# Mutating a minibinder against a Parcubacteria carbonic anhydrase

The target is a carbonic anhydrase from the Parcubacteria group, possibly a single domain of the protein. The binding site is mostly helical, with short loops between the helices, and mixes hydrophobic and polar side chains.

Target sequence: MRYPLIEGVPDALVIHCADPRFQTAFRQFVREGLGVRMPMVLALPGVTSHFGMQAMLPKNWYALKVSIQTMTSRHDVARVILINHDDCKGYAKIAGHLGGLSKIGVAQKKHLHGLAEFVRKEFLPNAQFELYQAHIVGSEVEFEKIL

Starting design, a helical minibinder of 94 residues: GMDVLLKFLDVVKEKDEKKWKAAREYLKKQVEKMLDVPMNFRPDSAIEMHELMIEAYEEMIKNFADPDMGEIIKEFEKEIEENKKNIEEFKAMQ

Predicted structure:
């Protein structure tokens, strides 16, 4: 069985969580909904927490930073797309160990904006930034544009 | 990082459930403070986060660890020194 090789120049940097429940929806949304043909994809578990909790997750933060640096040093893309999602297990796992955390929803949104600003300031000051939240609707995923 | 603190809580839980509950409550409050730190890449915000981590490790050593936890205490001391180095680097940027 053979599968297509897509040739050309990357047209976006896409950063989203590695949660397996969302990967098909993310791929379809990015390709079909946003018209991105050749994304550079960075998928990490609870990726916005690696930025927002960097003092608590220094190895994860370092890996995130180096990954973005490497990807953007090779390709100067015009679009950066960041996608959060409901029920993020990275944040839920930390909260679960601590008996709950009262500000997780606000923090996750704040971390998404902070990560976008970090990428803009450090790597891609001229790129257009698009932020989305993926919502669970029954057995489906719906995308809300945040910025 | 947080993985070291969570591993410590598991060890404390097996030894002393009352002590574990107190340590978990302390760590919860510390994490909530960190979530309130402004999300930017500024030296002062980074310094504040690292100071909160140092406080957490020092509190665990002082009030929640016992003498037979030498290996975990060494890990905490290593984490404290790494956070102090990061603070000094950020202070030098100011």
């Amino acid at each position: 069985m053979r599968y297509p090789l897509i040739e050309g120049v990357p047209d976006a940097l896409v950063i989203h969580c590695a949660d397996p429940r969302f990967q098909t929806a993310f791929r379809q949304f990015v390709r079909e909904g946003l018209g991105v043909r050749m994304p550079m994809v960075l998928a990490l578990p609870g990726v916005t927490s690696h930025f927002g909790m960097q003092a608590m997750l220094p190895k994860n933060w370092y890996a995130l930073k180096v990954s973005i640096q490497t990807m953007t040093s090779r390709h100067d893309v015009a679009r950066v797309i960041l996608i959060n999602h409901d029920d993020c297990k990275g944040y839920a796992k930390i909260a679960g160990h601590l008996g709950g955390l009262s500000k997780i929803g606000v923090a996750q949104k704040k971390h998404l904006h902070g990560l976008a600003e970090f990428v803009r300031k450090e790597f891609l000051p001229n790129a257009q930034f698009e932020l989305y939240q993926a919502h669970i609707v029954g057995s489906e995923v719906e995308f809300e544009k945040i910025l | 990082g947080m993985d070291v603190l969570l591993k410590f809580l598991d060890v404390v839980k097996e030894k002393d459930e009352k002590k574990w509950k107190a340590a978990r409550e302390y760590l919860k409050k510390q994490v909530e403070k960190m979530l309130d730190v402004p999300m930017n890449f500024r030296p002062d915000s980074a310094i504040e986060m690292h100071e909160l981590m140092i406080e957490a490790y020092e509190e665990m050593i002082k009030n929640f660890a016992d003498p037979d936890m030498g290996e975990i205490i060494k890990e905490f001391e290593k984490e404290i020194e790494e956070n102090k180095k990061n603070i000094e680097e950020f202070k030098a940027m100011q």

Nothing here has been assayed: every structure and every effect on binding is a model's prediction. Each candidate is made from the best design so far, called the reference, and compared with it. Mutations are always in the binder.

## Glu32Arg

When it comes to Glu32Arg, predicted binding gets far worse. Glu32, in the binder's second helix, rests against target Leu101 and hydrogen-bonds to both the backbone and the side chain of target Ser102. The variant cannot be placed reliably on the target. Arginine donates hydrogen bonds where glutamate accepts them, so it probably cannot serve the same partners.

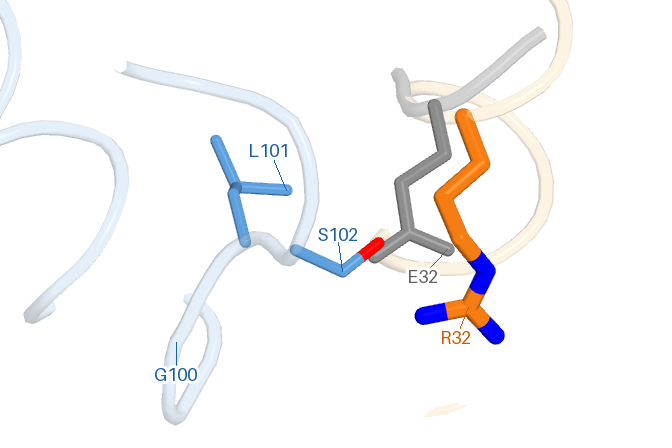
Glu32Arg overlaid on the earlier pose near target Leu101 and Ser102, with the old side chain gray, the new one orange and target residues blue. Throughout, dashed lines are the polar contacts of just the one model drawn; the text follows the consensus of the predictions, so the two can differ.

## Arg24Ser

The Arg24Ser variant gives a predicted loss of affinity. Arg24, also in the second helix, lies against target Leu98, whereas the serine variant has no dependable pose. Serine is probably too short to keep that contact.

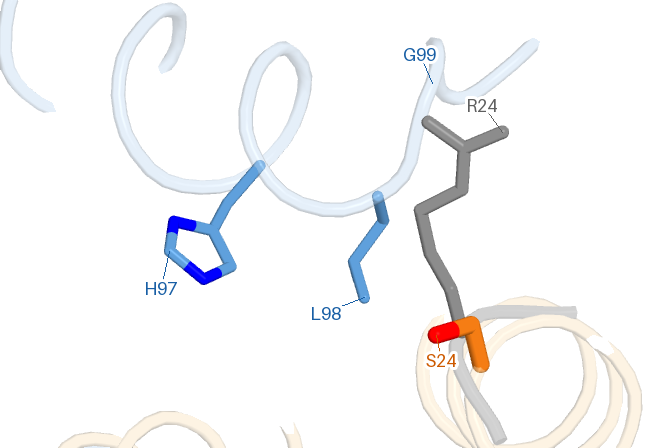
Arg24Ser beside target His97, Leu98 and Gly99.

## Ala46Pro

Owing to Ala46Pro, the modelled complex strengthens. Ala46, in the third helix, has no lasting contact with the target, and proline only grazes target Gln54. So faint a contact hardly explains the gain; proline may instead stiffen the backbone where the helix emerges from the preceding loop. This candidate becomes the reference.

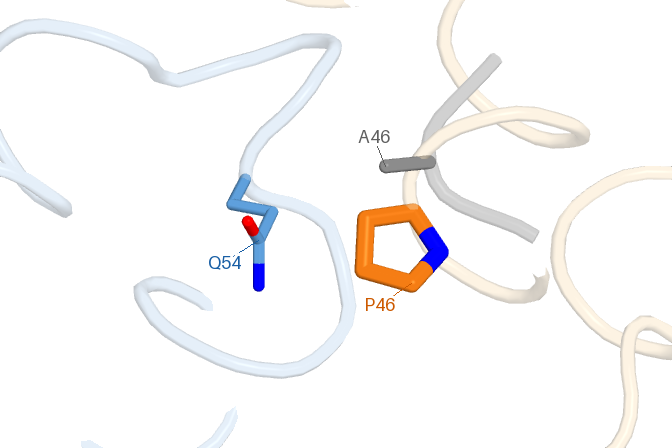
Ala46Pro beside target Gln54.

## Arg42Ile

For Arg42Ile, the predicted call is greatly reduced binding. Arg42 sits in the loop between the binder's second and third helices and makes no persistent target contact. With isoleucine, the binding arrangement becomes uncertain. The contacts do not explain this loss.

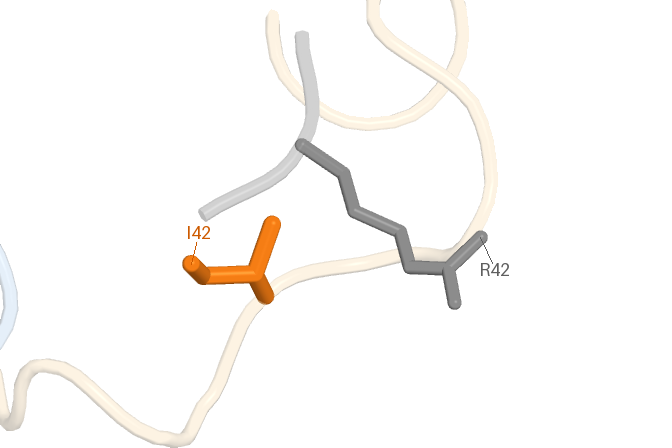
Arg42Ile overlaid on the earlier pose, with no target residue near enough to draw.

## Met2Leu

For the Met2Leu variant, computed affinity declines sharply. Met2, in the first helix, nestles against target Met56, and their backbones share a hydrogen bond. The leucine variant yields no trustworthy pose. Its branched side chain may fit less easily than flexible methionine in this version of the binder.

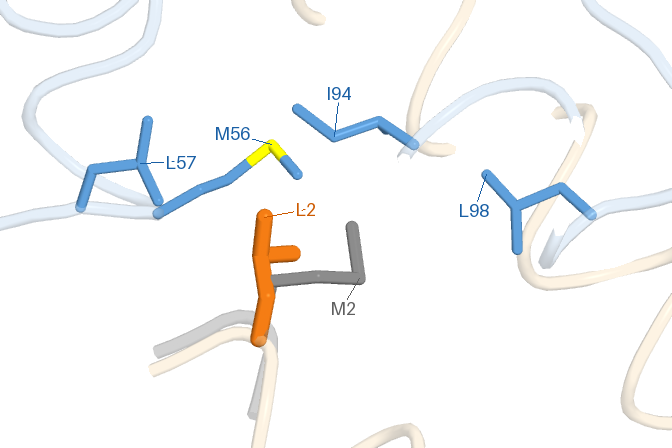
Met2Leu overlaid on the earlier pose near target Met56, Leu57, Ile94 and Leu98.

## Arg24Leu

Given Arg24Leu, predicted binding drops steeply. Leucine might seem a natural partner for target Leu98, which Arg24 touches, yet this variant cannot be positioned with confidence. Since both a small polar and a hydrophobic replacement lose, arginine's reach or charge probably matters here.

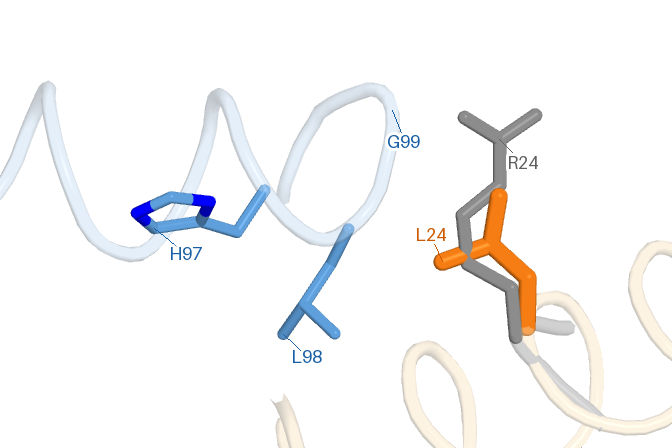
Arg24Leu overlaid on the earlier pose near target His97, Leu98 and Gly99.

## Leu35Val

With Leu35Val, binding is expected to get much worse. Leu35, at the end of the second helix, contacts target Met53 and Ala107, while its backbone hydrogen-bonds to target Lys110. No reliable pose emerges with valine. Being shorter and less suited to helices, it may both leave a gap and disturb the backbone.

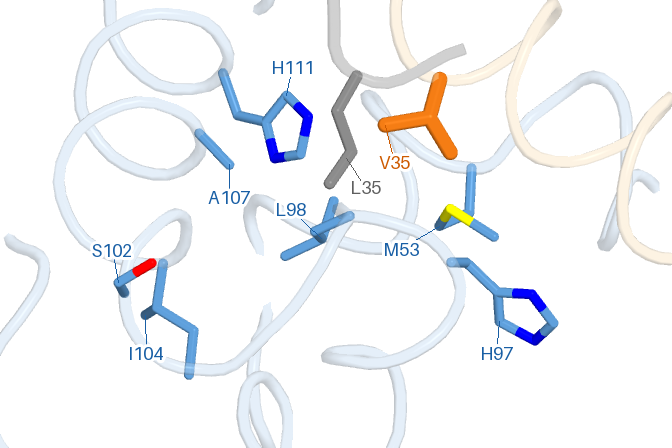
Leu35Val among target residues including Met53, Ile104 and Ala107.

## His50Ser

The His50Ser variant comes out at about parity in predicted affinity. His50, in the third helix, leans on target Ala55; serine keeps no regular contact, and the binder adopts a different pose. The tie may therefore reflect an alternative arrangement, so it does not show that histidine is dispensable in the original one. The reference is unchanged.

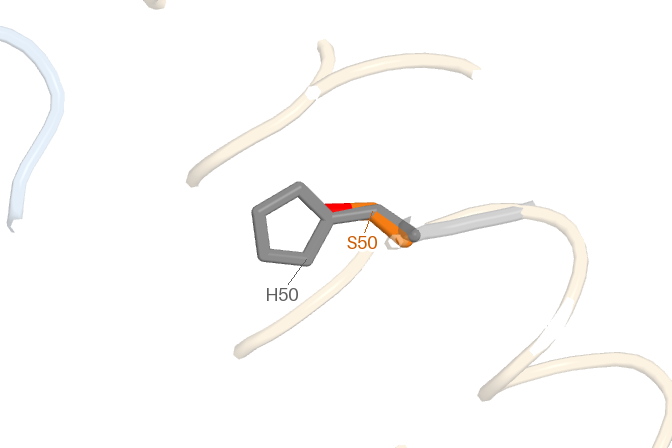
His50Ser with the old binder overlaid on the new pose and no target residue near enough to draw.

## Leu27Phe

Leu27Phe strengthens the predicted complex. Leu27, in the second helix, packs against target Leu98, while phenylalanine only brushes Leu98 and Met56. Elsewhere, binder Lys28 gains a hydrogen bond to the backbone of target Gly100, binder Met39 reaches target Gly114, and binder Glu82 meets target Pro58. Binder Met2 loses its backbone bond to target Met56.

The larger ring probably helps by adjusting how the binder sits, since its own contacts are light. The reference now carries Leu27Phe and Ala46Pro.

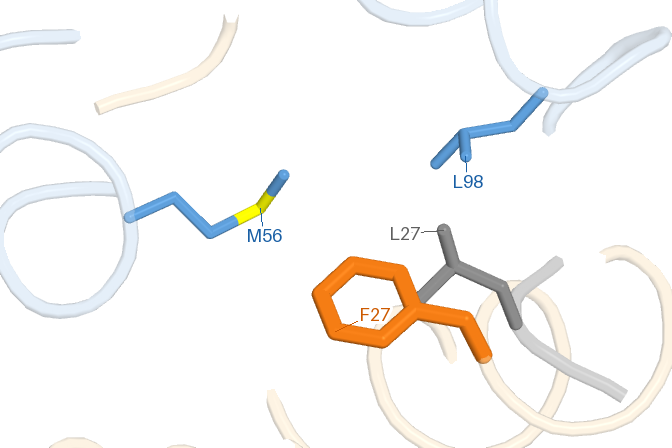
Leu27Phe beside target Met56 and Leu98.

## Glu32Asp

The prediction for Glu32Asp is much weaker binding. Aspartate keeps the negative charge, but only skims target Leu101, Ser102 and Lys103, losing glutamate's packing and its hydrogen bonds to Ser102. Charge alone appears insufficient: the carboxylate seems to need glutamate's extra methylene to reach its partners.

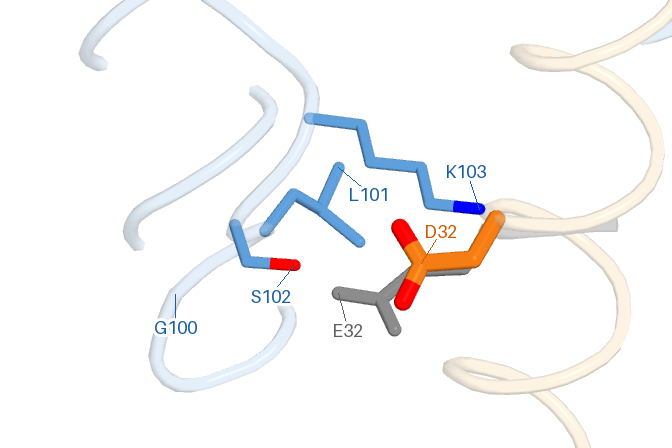
Glu32Asp beside target Leu101, Ser102 and Lys103.

## Gly1Gln + Val37Ile + Arg42Ile

For Gly1Gln + Val37Ile + Arg42Ile, modelled affinity declines heavily. In the reference, Gly1 at the binder's tip just touches target Met56, and loop residues Val37 and Arg42 hold no stable contact. The variant's placement is uncertain, and the contacts offer no explanation. Arg42Ile has already lost alone, but this combination cannot apportion the blame.

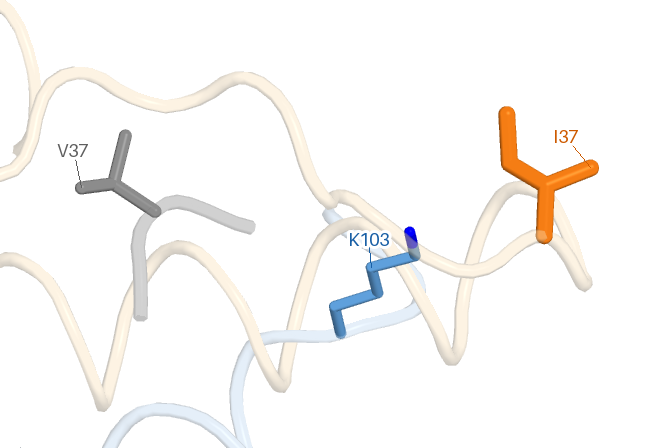
Val37Ile overlaid on the earlier pose near target Lys103.

## Met53Gln

Given Met53Gln, computed binding drops a long way. The binder's Met53, in the third helix, lies on target Ala55 and Met56. Glutamine instead hydrogen-bonds to the Met56 backbone and touches target Pro58, and the pose shifts.

Binder Asp3 and Leu6 pick up target Lys93, through a salt bridge and packing respectively, and binder Phe27 settles on target Leu98. However, binder Met2 leaves target His97, binder Val31 leaves target Met56, and binder Glu32 loses its bond to the Ser102 side chain. The new polar contacts apparently cannot repay disrupting this arrangement.

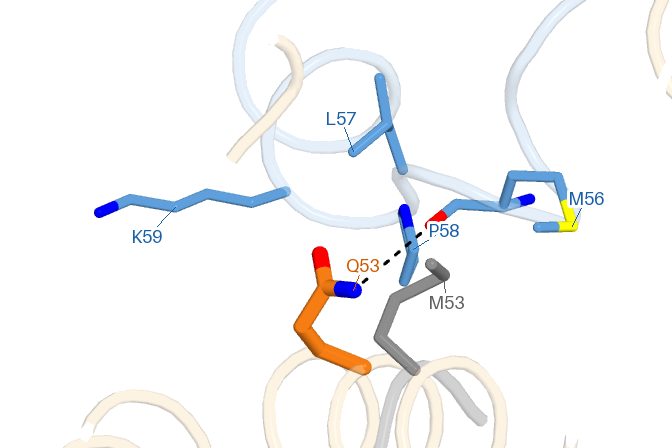
Met53Gln near target Met56 and Pro58, with the old binder overlaid on the new pose.

## Arg42Tyr + Pro46Leu + His50Tyr

When it comes to Arg42Tyr + Pro46Leu + His50Tyr, predicted binding gets far worse. In the reference, Arg42 has no consistent target contact, Pro46 grazes target Gln54, and His50 now hydrogen-bonds to Gln54 while packing against it and Ala55. The variant has no dependable pose. Removing the helpful proline or crowding the Gln54 region could each contribute, but their effects cannot be separated.

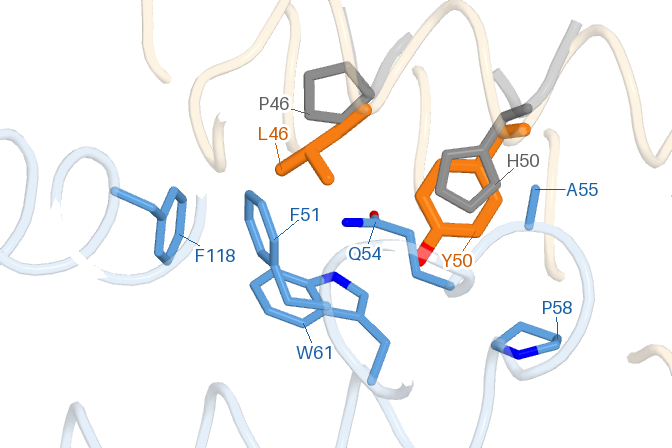
His50Tyr and Pro46Leu overlaid on the earlier pose near target Phe51, Gln54, Ala55 and Trp61.

## Glu32His

The Glu32His variant gives a large predicted affinity loss. Glutamate's hold on target Leu101 and Ser102 gives way to an uncertain binding arrangement. Histidine can form hydrogen bonds, but its ring has a different shape and no negative charge. Together with arginine and aspartate, it suggests that this position needs both the length and the carboxylate of glutamate.

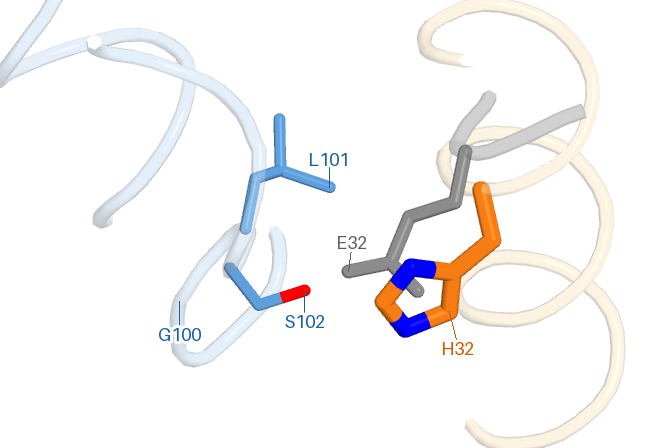
Glu32His overlaid on the earlier pose near target Gly100, Leu101 and Ser102.

## Val31Phe

Owing to Val31Phe, the modelled complex weakens greatly. Val31, in the second helix, fits against target Met56, Leu98 and Leu101. Phenylalanine keeps these neighbours and adds target Met53 and Ile94. Yet binder Glu32 loses its bond to the target's Ser102 side chain, and binder Met39 leaves target Gly114. The ring probably overfills the space, so more hydrophobic contact need not mean a better fit.

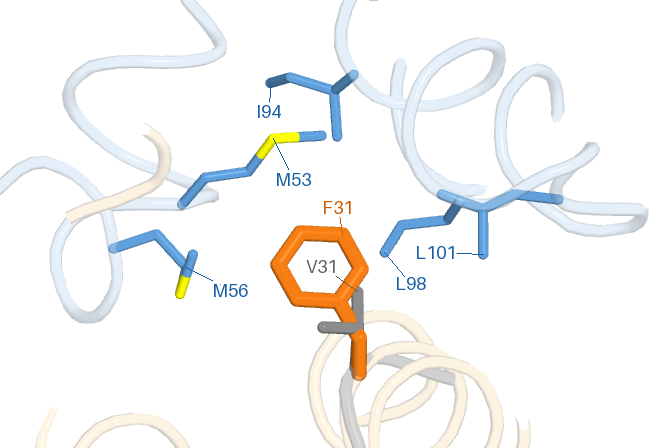
Val31Phe among target Met53, Met56, Ile94, Leu98 and Leu101.

## Gly1Gln + Met2Leu + Arg42Ile

For Gly1Gln + Met2Leu + Arg42Ile, the predicted call is enhanced binding. Where Gly1 only skimmed target Met56, glutamine packs against target Leu57 and Lys59 and hydrogen-bonds to Asn60 and the Lys59 backbone. Met2 had come to rest on target His97 and Leu98; leucine keeps His97 and restores the backbone bond to Met56.

Unlike Arg42, isoleucine engages the target, packing against Phe51, Glu117, Phe118 and Lys121, with a backbone hydrogen bond to Lys121. Binder Glu32 and Leu35 gain contact with target Lys103, while binder Met39 loses its packing on target Lys110 and Gly114.

Met2Leu and Arg42Ile each lost alone, before Leu27Phe was present, and Gly1Gln with Arg42Ile lost alongside Val37Ile. Their effects therefore seem to depend on context, and no single mutation earns the credit. This candidate becomes the reference.

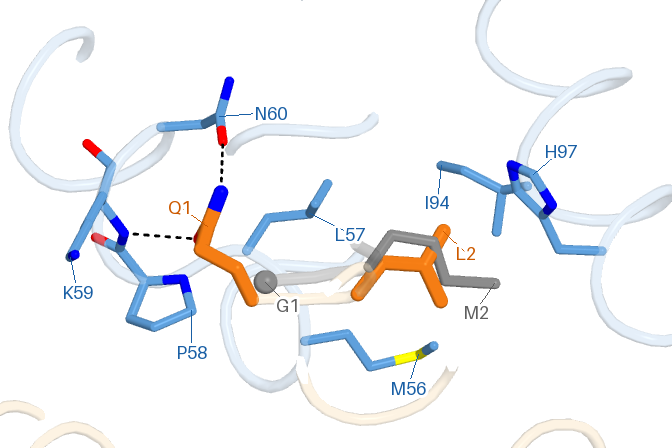
Met2Leu and Gly1Gln near target Met56, Leu57, Lys59, Asn60 and His97.

## The resulting design

The best design overall carries Gly1Gln + Met2Leu + Leu27Phe + Arg42Ile + Ala46Pro. It is predicted to bind far better than the starting design, with a confidently modelled interface.

Final sequence: QLDVLLKFLDVVKEKDEKKWKAAREYFKKQVEKMLDVPMNFIPDSPIEMHELMIEAYEEMIKNFADPDMGEIIKEFEKEIEENKKNIEEFKAMQ

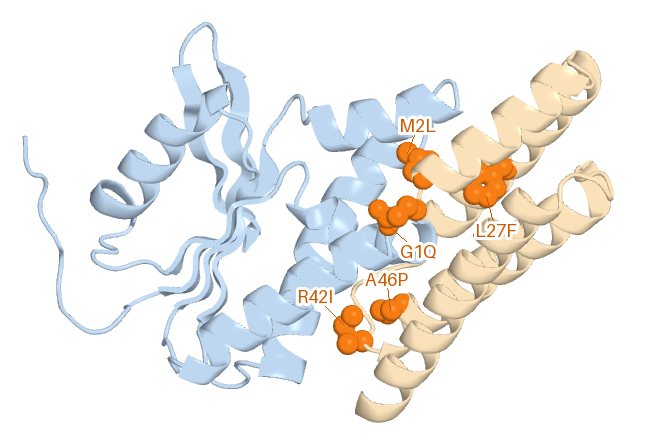
The whole final complex, with the target pale blue, the binder pale orange and the side chains that differ from the start as orange spheres.

## What this target wants from a binder

The predictions favor closely fitted hydrophobic side chains over target Met53, Ala55, Met56, Leu98 and Leu101. On the binder, that means a compact valine at 31, leucine's reach at 35, a nonpolar methionine at 53 and phenylalanine at 27. Beside this patch, they favor glutamate at 32, long enough to hydrogen-bond to target Ser102. They also favor keeping arginine at 24 and placing proline at 46, although neither holds a firm target contact in the final model.

At the edges, the favored combination is a hydrogen-bonding Gln1 near target Lys59 and Asn60, Leu2 against target His97, and Ile42 against target Phe51 and Phe118. These are supported only as a set. The final model also has a salt bridge from binder Asp36 to target Lys103, and contacts from Phe90 and Met93 in the binder's fourth helix to target Phe118, though no candidate tests those positions.

The predictions argue against shortening or recharging position 32, placing a bulky ring at 31, trimming 24 or 35, and making 53 polar. In particular, they disfavor new contacts that come at the cost of the hydrogen bond to the target's Ser102 side chain.